Designing a minibinder against a wheat-group PRORP repeat region

The target is the pentacotripeptide-repeat region of a PRORP domain-containing protein from Triticinae.

Target sequence: MIDLFNSMKSNGIEATCHVFNILIGAYAKCGVMDEAMLTFTEMRRQGVSPDVFTYATVIVSLCRTSRLANAIDKFDEMIAMGVQPNRPVYQSLIQGYCIIGDAVKAKELVSEMMNKVIPRPDIAFFTSIINSLCKERRVMDAQVIFDLVIM

Starting binder sequence: SSEERRRERRYFKELLEATLAILFRLLEEFDDNDDSDDHEEKEEKPKVVRRMIKRAEEKLERLEEEE

Backbone model:
């Protein structure tokens, strides 16, 4: 009972995580990813554990700004820290792999989403990937993703 | 669970139908842009697309039979 009261009044850990998430989100939204990454590093240095929202914000923004290698590094860190990736993380990485022409990696992530506890890809996202590949006449890459639809 | 299977069938039906629309449009674009001298563009890619369409239609038929 008293611990619940103290936890509610002492929201320092959650408020500190919220403060970092707001700052990281603001930097990412403005496209200042170097500052977002520095803020992420400071969050960890202060002993505040990044949550799924923290990782998703950084990974999605890194993919959006064409920094796929950095997004992959953060995804690997997310896994190593035991934080379960969510749908936005997977979908951003899948799209990033498709853009750079690595349909095999994209397929592996789609398959992981479809076969795990994680919610399935949005139909609109799935079809947008296939449509984008088809418009580029990358029929064989589209077929790689399509094979998951048929399974 | 029966409800989970029903939801899964609906998801795949909708996905297959949307995918088929994309594939039909692509096949039409191959016919409309028949000014390429590339045999792969004229013959191999449309063959792959037609096979994908056939496979999607067969899967959709099977899903409807399971209802």
């Amino acid at each position: 009972m008293i611990d619940l009261f103290n936890s509610m009044k002492s929201n320092g850990i959650e408020a500190t995580c919220h403060v970092f998430n707001i700052l990281i989100g603001a930097y990412a939204k403005c496209g200042v990813m170097d500052e977002a990454m520095l803020t992420f590093t400071e969050m960890r240095r202060q002993g505040v554990s990044p949550d799924v929202f923290t990782y998703a914000t950084v990974i999605v923004s890194l993919c959006r700004t064409s920094r796929l290698a950095n997004a992959i590094d953060k995804f690997d860190e997310m896994i190593a820290m035991g934080v379960q990736p969510n749908r936005p993380v997977y979908q951003s990485l899948i799209q990033g792999y498709c853009i750079i022409g690595d349909a095999v990696k994209a397929k592996e992530l789609v398959s992981e989403m479809m076969n795990k506890v994680i919610p399935r890809p949005d139909i609109a996202f799935f079809t947008s990937i296939i449509n984008s590949l088809c418009k580029e006449r990358r029929v064989m890459d589209a077929q790689v993703i399509f094979d998951l639809v048929i399974m | 669970s029966s409800e989970e299977r029903r939801r899964e069938r609906r998801y795949f039906k909708e996905l297959l139908e949307a995918t088929l629309a994309i594939l039909f449009r692509l096949l039409e674009e191959f016919d409309d842009n028949d000014d390429s001298d590339d045999h792969e563009e004229k013959e191999e890619k449309p063959k792959v697309v037609r096979r994908m369409i056939k496979r999607a239609e067969e899967k959709l038929e099977r899903l409807e039979e399971e209802e």

The structures here are computed, and every effect on binding is a prediction drawn from them, not a measurement.

The first candidate puts glutamate in place of the binder's Phe12 and tryptophan in place of Val48. It is predicted to bind far worse than the starting design, which stays as the template. Phe12 originally rests against the target's Met114 and Arg120, and Val48 against its Val139 and Met140. A charge near greasy residues or a bulky ring in a small space could each be responsible, but the variant cannot be placed reliably on the target.

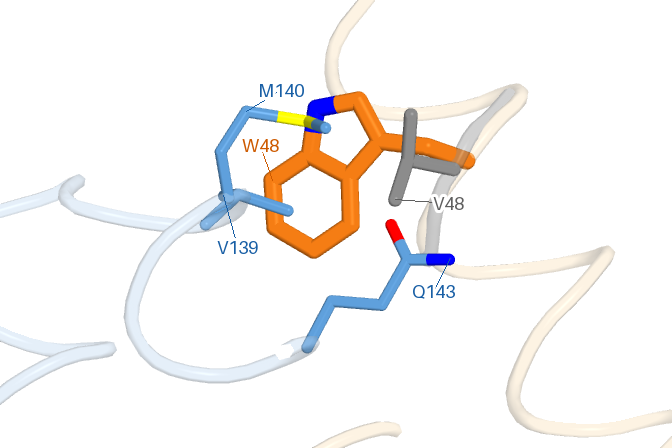
Tryptophan in place of Val48, laid onto the earlier design's pose near Val139, Met140 and Gln143, with the old side chain gray, the new one orange and target residues blue. Each close-up shows one of several predicted models, with close polar atoms joined by dashes; the text counts only contacts that most of the models share.

With glutamine in place of Asn33 and histidine in place of Met52, predicted binding is far worse, and the pose is uncertain. Asn33, in the binder's loop, only grazes the target's Arg137, whereas Met52 on the second helix lies against its Gln143 and Phe146. Trading that flexible, nonpolar chain for a polar ring seems the likelier problem.

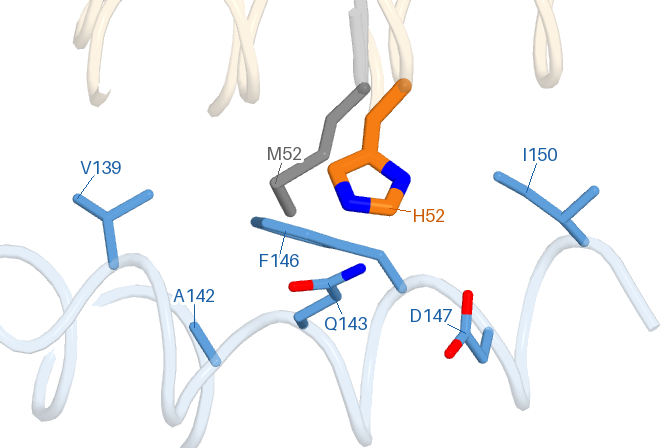
Histidine in place of Met52, with target residues including Gln143 and Phe146.

Next come isoleucine in place of Lys45 and lysine in place of Arg55, a pair predicted to bind better. Ile45 gives up lysine's hydrogen bond to the backbone of the target's Arg137 and nestles against both Arg137 and Val139, plausibly a good home for a hydrocarbon side chain. Lys55 keeps arginine's contact with the target's Phe146 and salt bridge to Asp147. Neither change can be credited alone, and both enter the template.

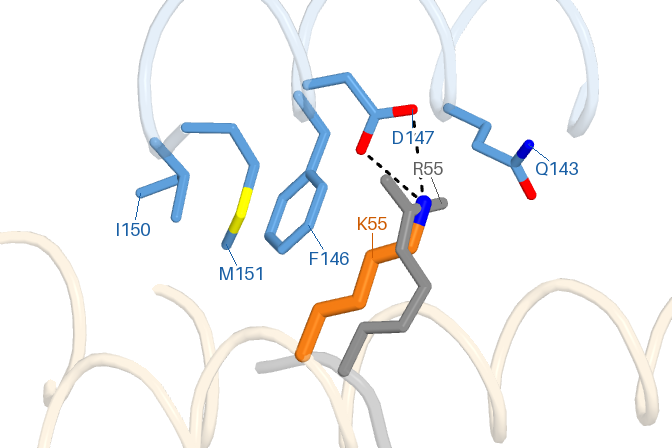
Lysine in place of Arg55, with target residues including Phe146 and Asp147.

Phenylalanine in place of Tyr11, together with glutamine in place of Glu29, is predicted to bind far worse. On the binder's first helix, Phe11 still leans on the target's Arg120 and Ile123, but it has no hydroxyl to hydrogen-bond with the backbone of Pro121. Gln29 loses glutamate's faint contact with the target's Lys135. The missing hydrogen bond may matter, though the lost charge could too.

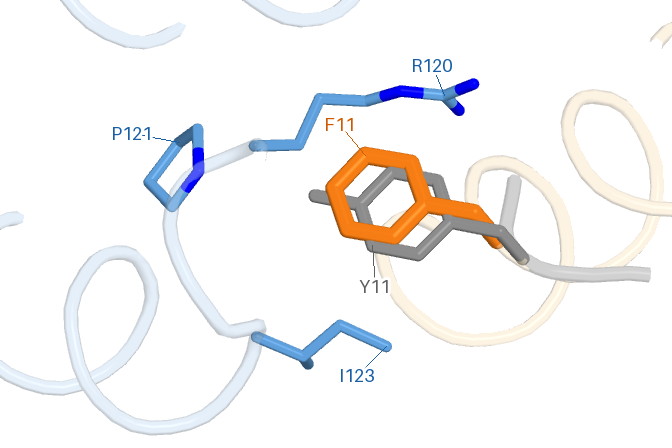
Phenylalanine in place of Tyr11, beside the target's Arg120, Pro121 and Ile123.

A candidate with lysine in place of Leu23 and leucine in place of Ile45 is expected to bind far worse, and yields no dependable pose. Leu23 had brushed the target's Ile130, so lysine may bring a charge into nonpolar surroundings. Leucine retains the greasy character that Ile45 offers the target's Arg137 and Val139, which makes it the less obvious suspect.

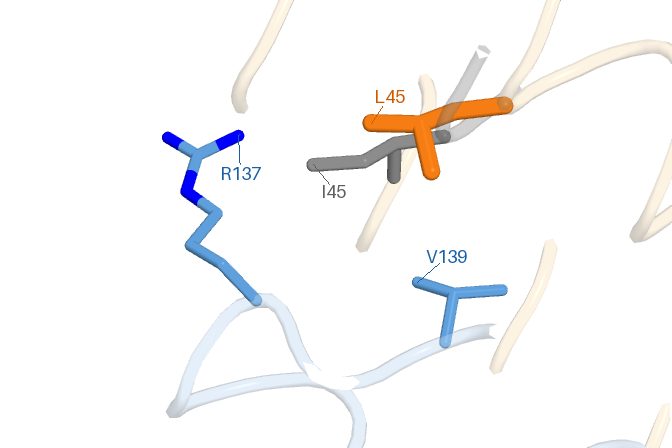
Leucine in place of Ile45, beside the target's Arg137 and Val139.

Aspartate in place of Glu8 and glutamine in place of Glu14 leave predicted binding about the same, and the template is kept. The shorter acid still forms a salt bridge with the target's Arg120, and Gln14 skims its Ile123 just as glutamate does. Both changes preserve what the old side chains were doing.

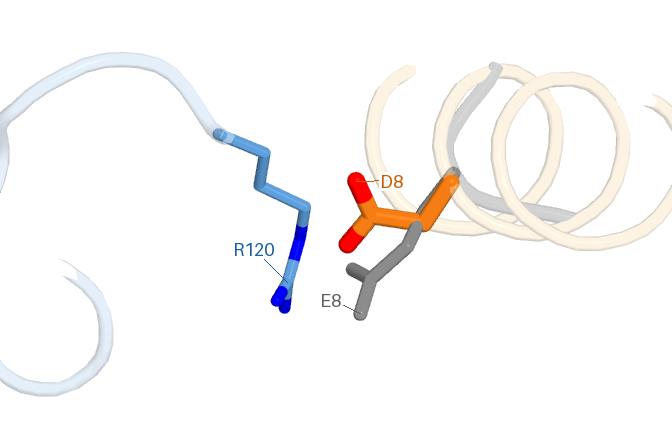
Aspartate in place of Glu8, beside the target's Arg120.

When aspartate goes in place of Thr19 and tyrosine in place of Met52, the binder is predicted to bind far worse. In the template, Thr19 sits against the target's Phe126 and Phe146, and Met52 against its Gln143 and Phe146. An acid would be costly to bury among those rings, and tyrosine might crowd them, but the modelled complex is too uncertain to tell.

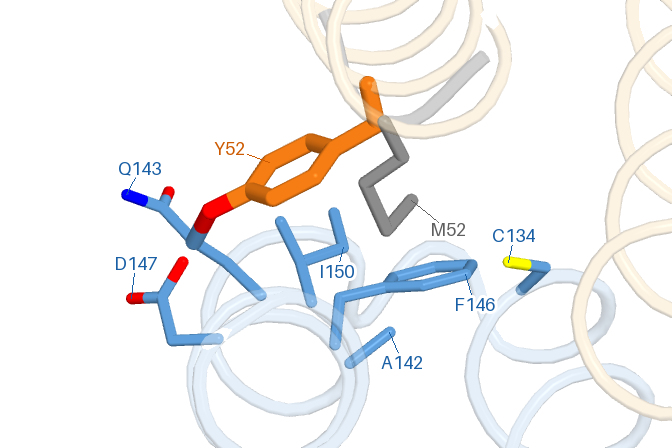
Tyrosine in place of Met52, with target residues including Gln143 and Phe146.

Glutamine in place of Leu23 with glycine in place of Arg51 gives worse predicted binding. Gln23 drops the light touch on the target's Ile130, and Gly51 cannot make arginine's hydrogen bond to its Gln143. Glycine also tends to loosen helices, which may help explain why the binder's Lys55 slips off the target's Phe146.

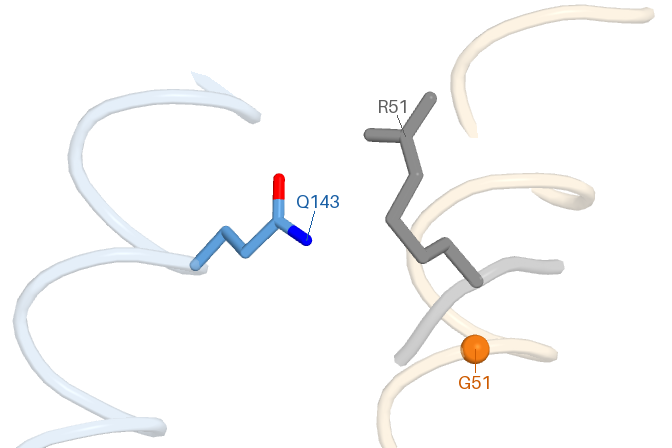
Glycine in place of Arg51, beside the target's Gln143.

The candidate carrying aspartate in place of Tyr11 and leucine in place of Met52 is predicted to bind far worse, with no trustworthy placement. Aspartate lacks the ring that covers the target's Arg120 and Ile123, and branched leucine may fit its Gln143 and Phe146 less well than methionine does. The loss at position 11 could be enough by itself, so leucine's effect remains unclear.

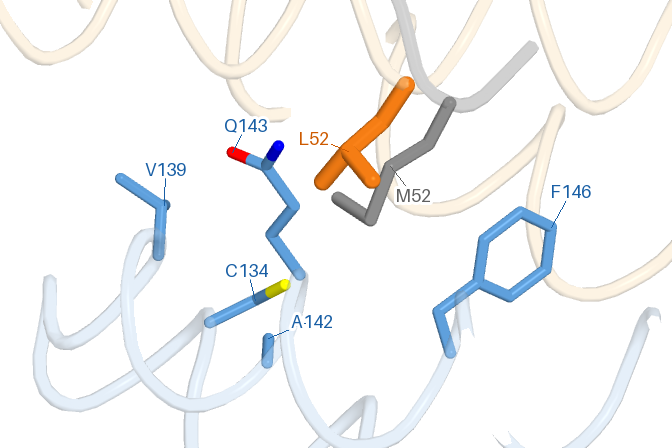
Leucine in place of Met52, with target residues including Gln143 and Phe146.

Lysine in place of Glu8, along with arginine back in place of Lys55, is predicted to bind worse. The salt bridge to the target's Arg120 gives way to two positive charges side by side, which probably repel. Arg55 still pairs with the target's Asp147, but here it loses the contact with Phe146.

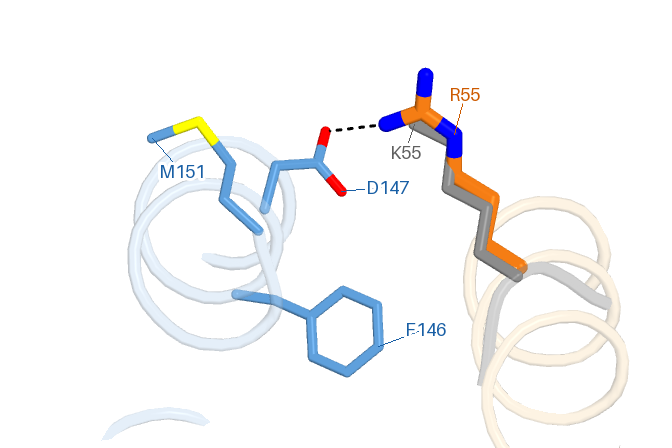
Arginine in place of Lys55, beside the target's Phe146, Asp147 and Met151.

With methionine in place of Ile22 and aspartate in place of Asn33, the candidate is predicted to bind better. In the template, Ile22 rests only on the target's Asn131, while the longer, more flexible Met22 also reaches Thr127 and Ile130. Asp33 makes no lasting contact, though the binder's Glu29 now forms a salt bridge with the target's Lys135. Methionine's wider reach is a plausible cause, without being isolated. Both changes join the template.

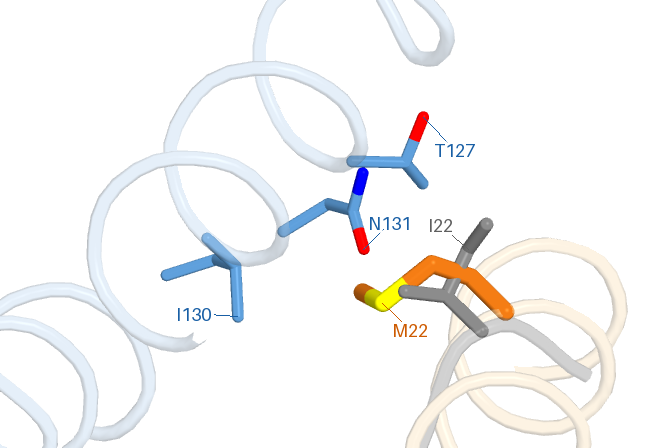
Methionine in place of Ile22, beside the target's Thr127, Ile130 and Asn131.

Predicted binding is essentially unchanged by tryptophan in place of Tyr11 and leucine in place of Thr19, so neither is adopted. Trp11 keeps the contacts with the target's Arg120 and Ile123, adds one with Pro121 and still hydrogen-bonds to that proline's backbone. Leu19 stays on the target's Phe146 and trades Phe126 for Thr127. A large ring with a hydrogen-bond donor appears able to stand in for tyrosine.

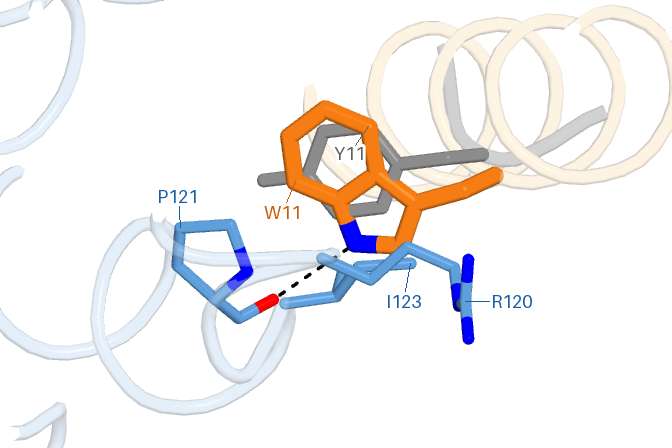
Tryptophan in place of Tyr11, beside the target's Arg120, Pro121 and Ile123.

Leucine in place of Thr19, now paired with asparagine in place of Leu26, is expected to bind worse. Leu26 had covered the target's Cys134 and Lys135, but the small, polar Asn26 only grazes Asn131 and Lys135. The binder shifts, and Leu19 holds the target's Phe146 without Phe126. Since Leu19 was tolerated in the previous pairing, suspicion falls mainly on position 26.

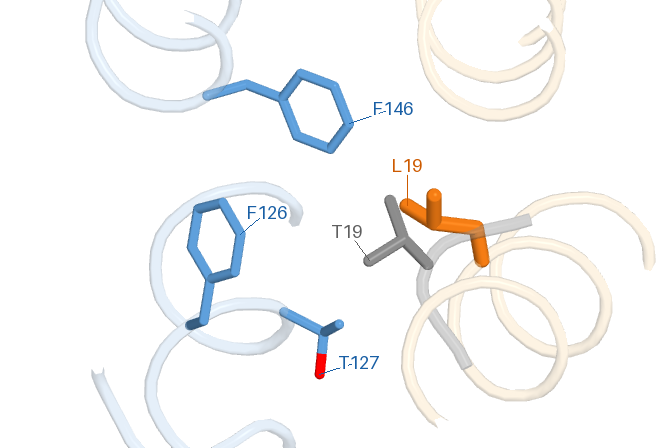
Leucine in place of Thr19, beside the target's Phe126, Thr127 and Phe146.

Alanine in place of Arg7 and glycine in place of Glu14 make for worse predicted binding. The contacts do not explain it: position 7 has no steady partner before or after, and position 14 still just brushes the target's Ile123. Because glutamine was tolerated at 14, one possibility is that glycine weakens the first helix.

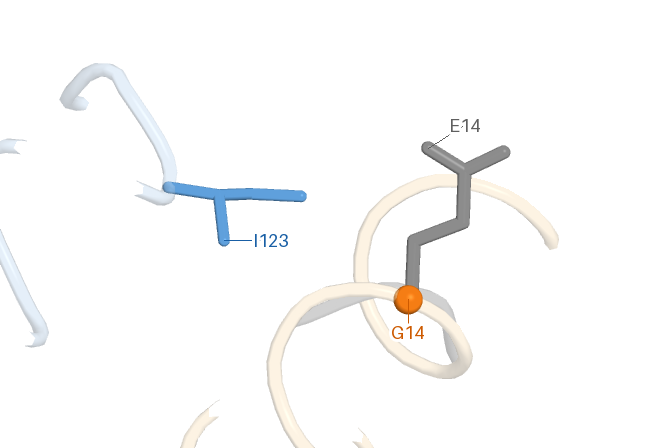
Glycine in place of Glu14, beside the target's Ile123.

The pairing of leucine in place of Phe12 and isoleucine in place of Lys42 is predicted to bind worse. Phe12's light contacts with the target's Met114, Arg120 and Val149 give way to a faint one with Ile150. Ile42 edges up to the target's Arg137, while the binder's Glu41 loses its salt bridge to that arginine. This indirect loss may count as much as the missing ring.

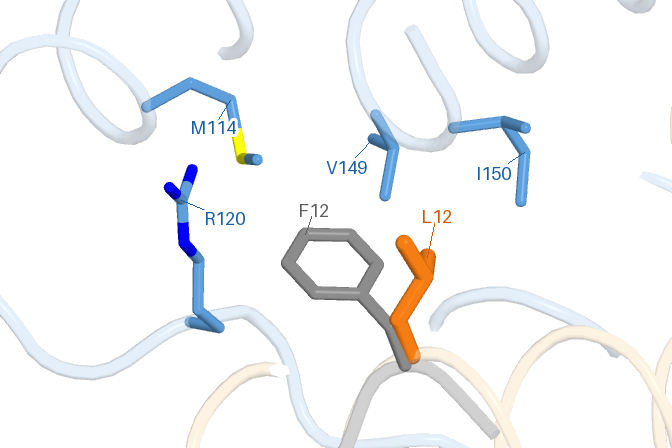
Leucine in place of Phe12, beside the target's Met114, Arg120, Val149 and Ile150.

Tyrosine in place of Glu8 plus tryptophan in place of Phe12 is predicted to bind about as well as the template, which is retained. Tyr8 gives up the salt bridge and scarcely meets the target's Arg120, while Trp12 settles more firmly than phenylalanine, against its Val149 and Ile150. Better nonpolar contact may be offsetting the lost charge pair.

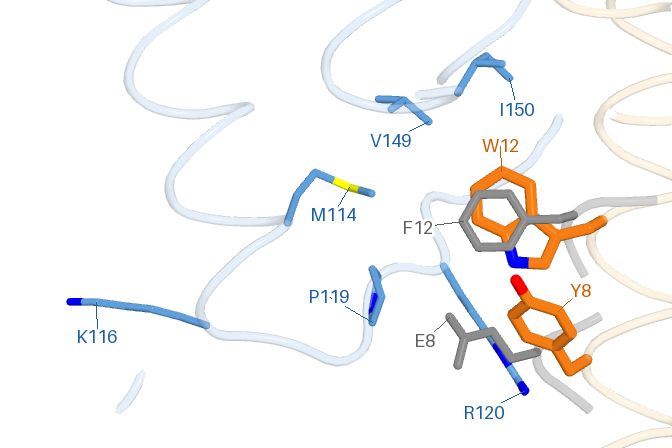
Tryptophan in place of Phe12 and tyrosine in place of Glu8, with target residues including Arg120, Val149 and Ile150.

With histidine in place of Tyr11 and valine in place of Arg62, the prediction is for worse binding. His11 keeps the target's Ile123 but loses Arg120 and the hydrogen bond to Pro121, and the binder's Glu8 loses its salt bridge as well. Position 62 makes no regular target contact either way, which points toward histidine being too short for tyrosine's role.

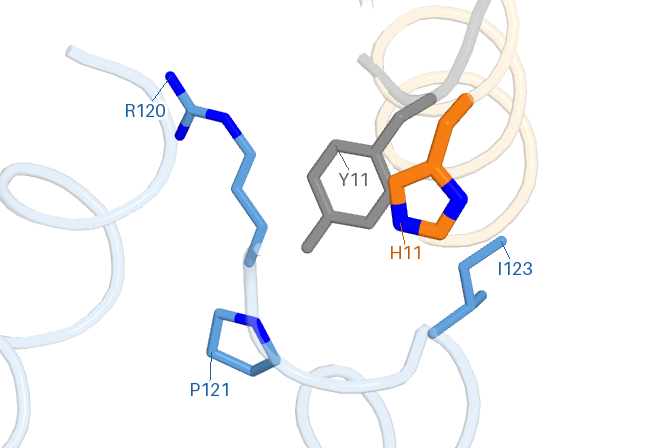
Histidine in place of Tyr11, beside the target's Arg120, Pro121 and Ile123.

Threonine in place of Tyr11 and histidine in place of Glu29 are together predicted to bind far worse. Thr11 keeps none of tyrosine's contacts, suggesting that a hydroxyl is of little use without the reach to deliver it. His29 forfeits the salt bridge to the target's Lys135, and the binder's Leu15 and Thr19 both come away from the target's Phe126.

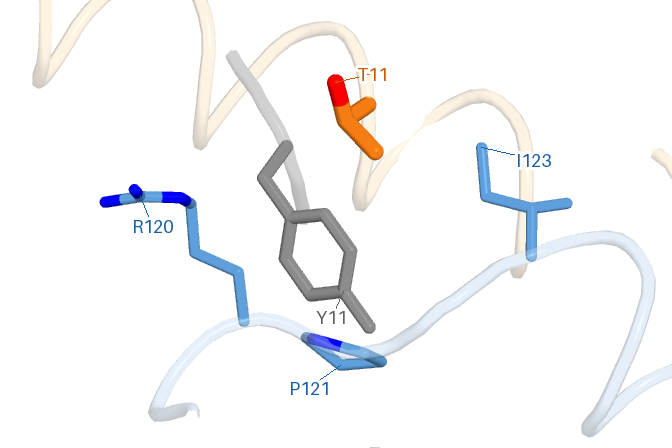
Threonine in place of Tyr11, beside the target's Arg120, Pro121 and Ile123.

Tryptophan in place of Tyr11, combined with alanine in place of Leu15, is predicted to bind far worse. Trp11 again makes the hydrogen bond to the target's Pro121 and even reaches Val149. But where Leu15 spans the target's Ile123, Phe126 and Ile150, Ala15 meets only Ile123. With tryptophan tolerated earlier, the likely cause is the gap left in this hydrophobic patch.

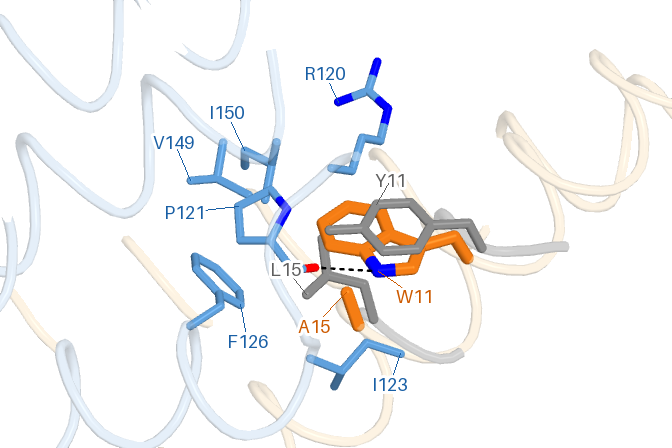
Tryptophan in place of Tyr11 and alanine in place of Leu15, with target residues including Pro121, Ile123, Phe126 and Ile150.

The best design overall is the template carrying Met22, Asp33, Ile45 and Lys55. It is predicted to bind better than the starting design, and its interface is modelled with confidence.

Final binder sequence: SSEERRRERRYFKELLEATLAMLFRLLEEFDDDDDSDDHEEKEEIPKVVRRMIKKAEEKLERLEEEE

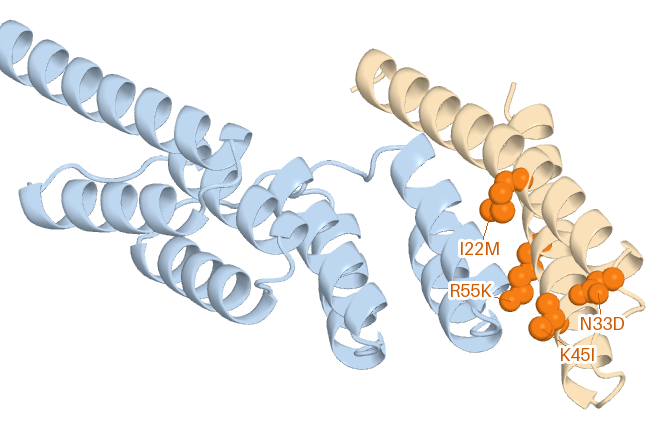
The whole final complex, with the target pale blue, the binder pale orange and the side chains that differ from the start as orange spheres.

For this target, the predictions favor a largely nonpolar binder face with matched charges around it, although changes always came in pairs, so single-position preferences are inferences. On the first helix, they favor tyrosine or tryptophan at 11, a large ring able to hydrogen-bond to the backbone of the target's Pro121, and an aromatic residue at 12. Leu15 and Leu16 cover the patch formed by the target's Ile123, Phe126 and Ile150. Position 19 takes threonine or leucine against the target's Phe146, Met22 reaches its Thr127, Ile130 and Asn131, and Leu26 covers its Cys134 and Lys135. On the second helix, the favored arrangement has Ile45 and Val48 on the target's Val139, with Met52 and Ala56 on its Phe146.

Among the polar contacts, the predictions favor acids at binder positions 8, 29 and 41, facing the target's Arg120, Lys135 and Arg137, though the first seems dispensable alongside Trp12. Arg51 supplies a hydrogen bond to the target's Gln143, and Lys55 a positive partner for its Asp147. The predictions argue against shrinking 11 or 15, putting acids at 12 or 19 or polar residues at 23 or 26, and setting a positive charge at 8. They also discourage rings at 48 or 52 and glycine within either helix.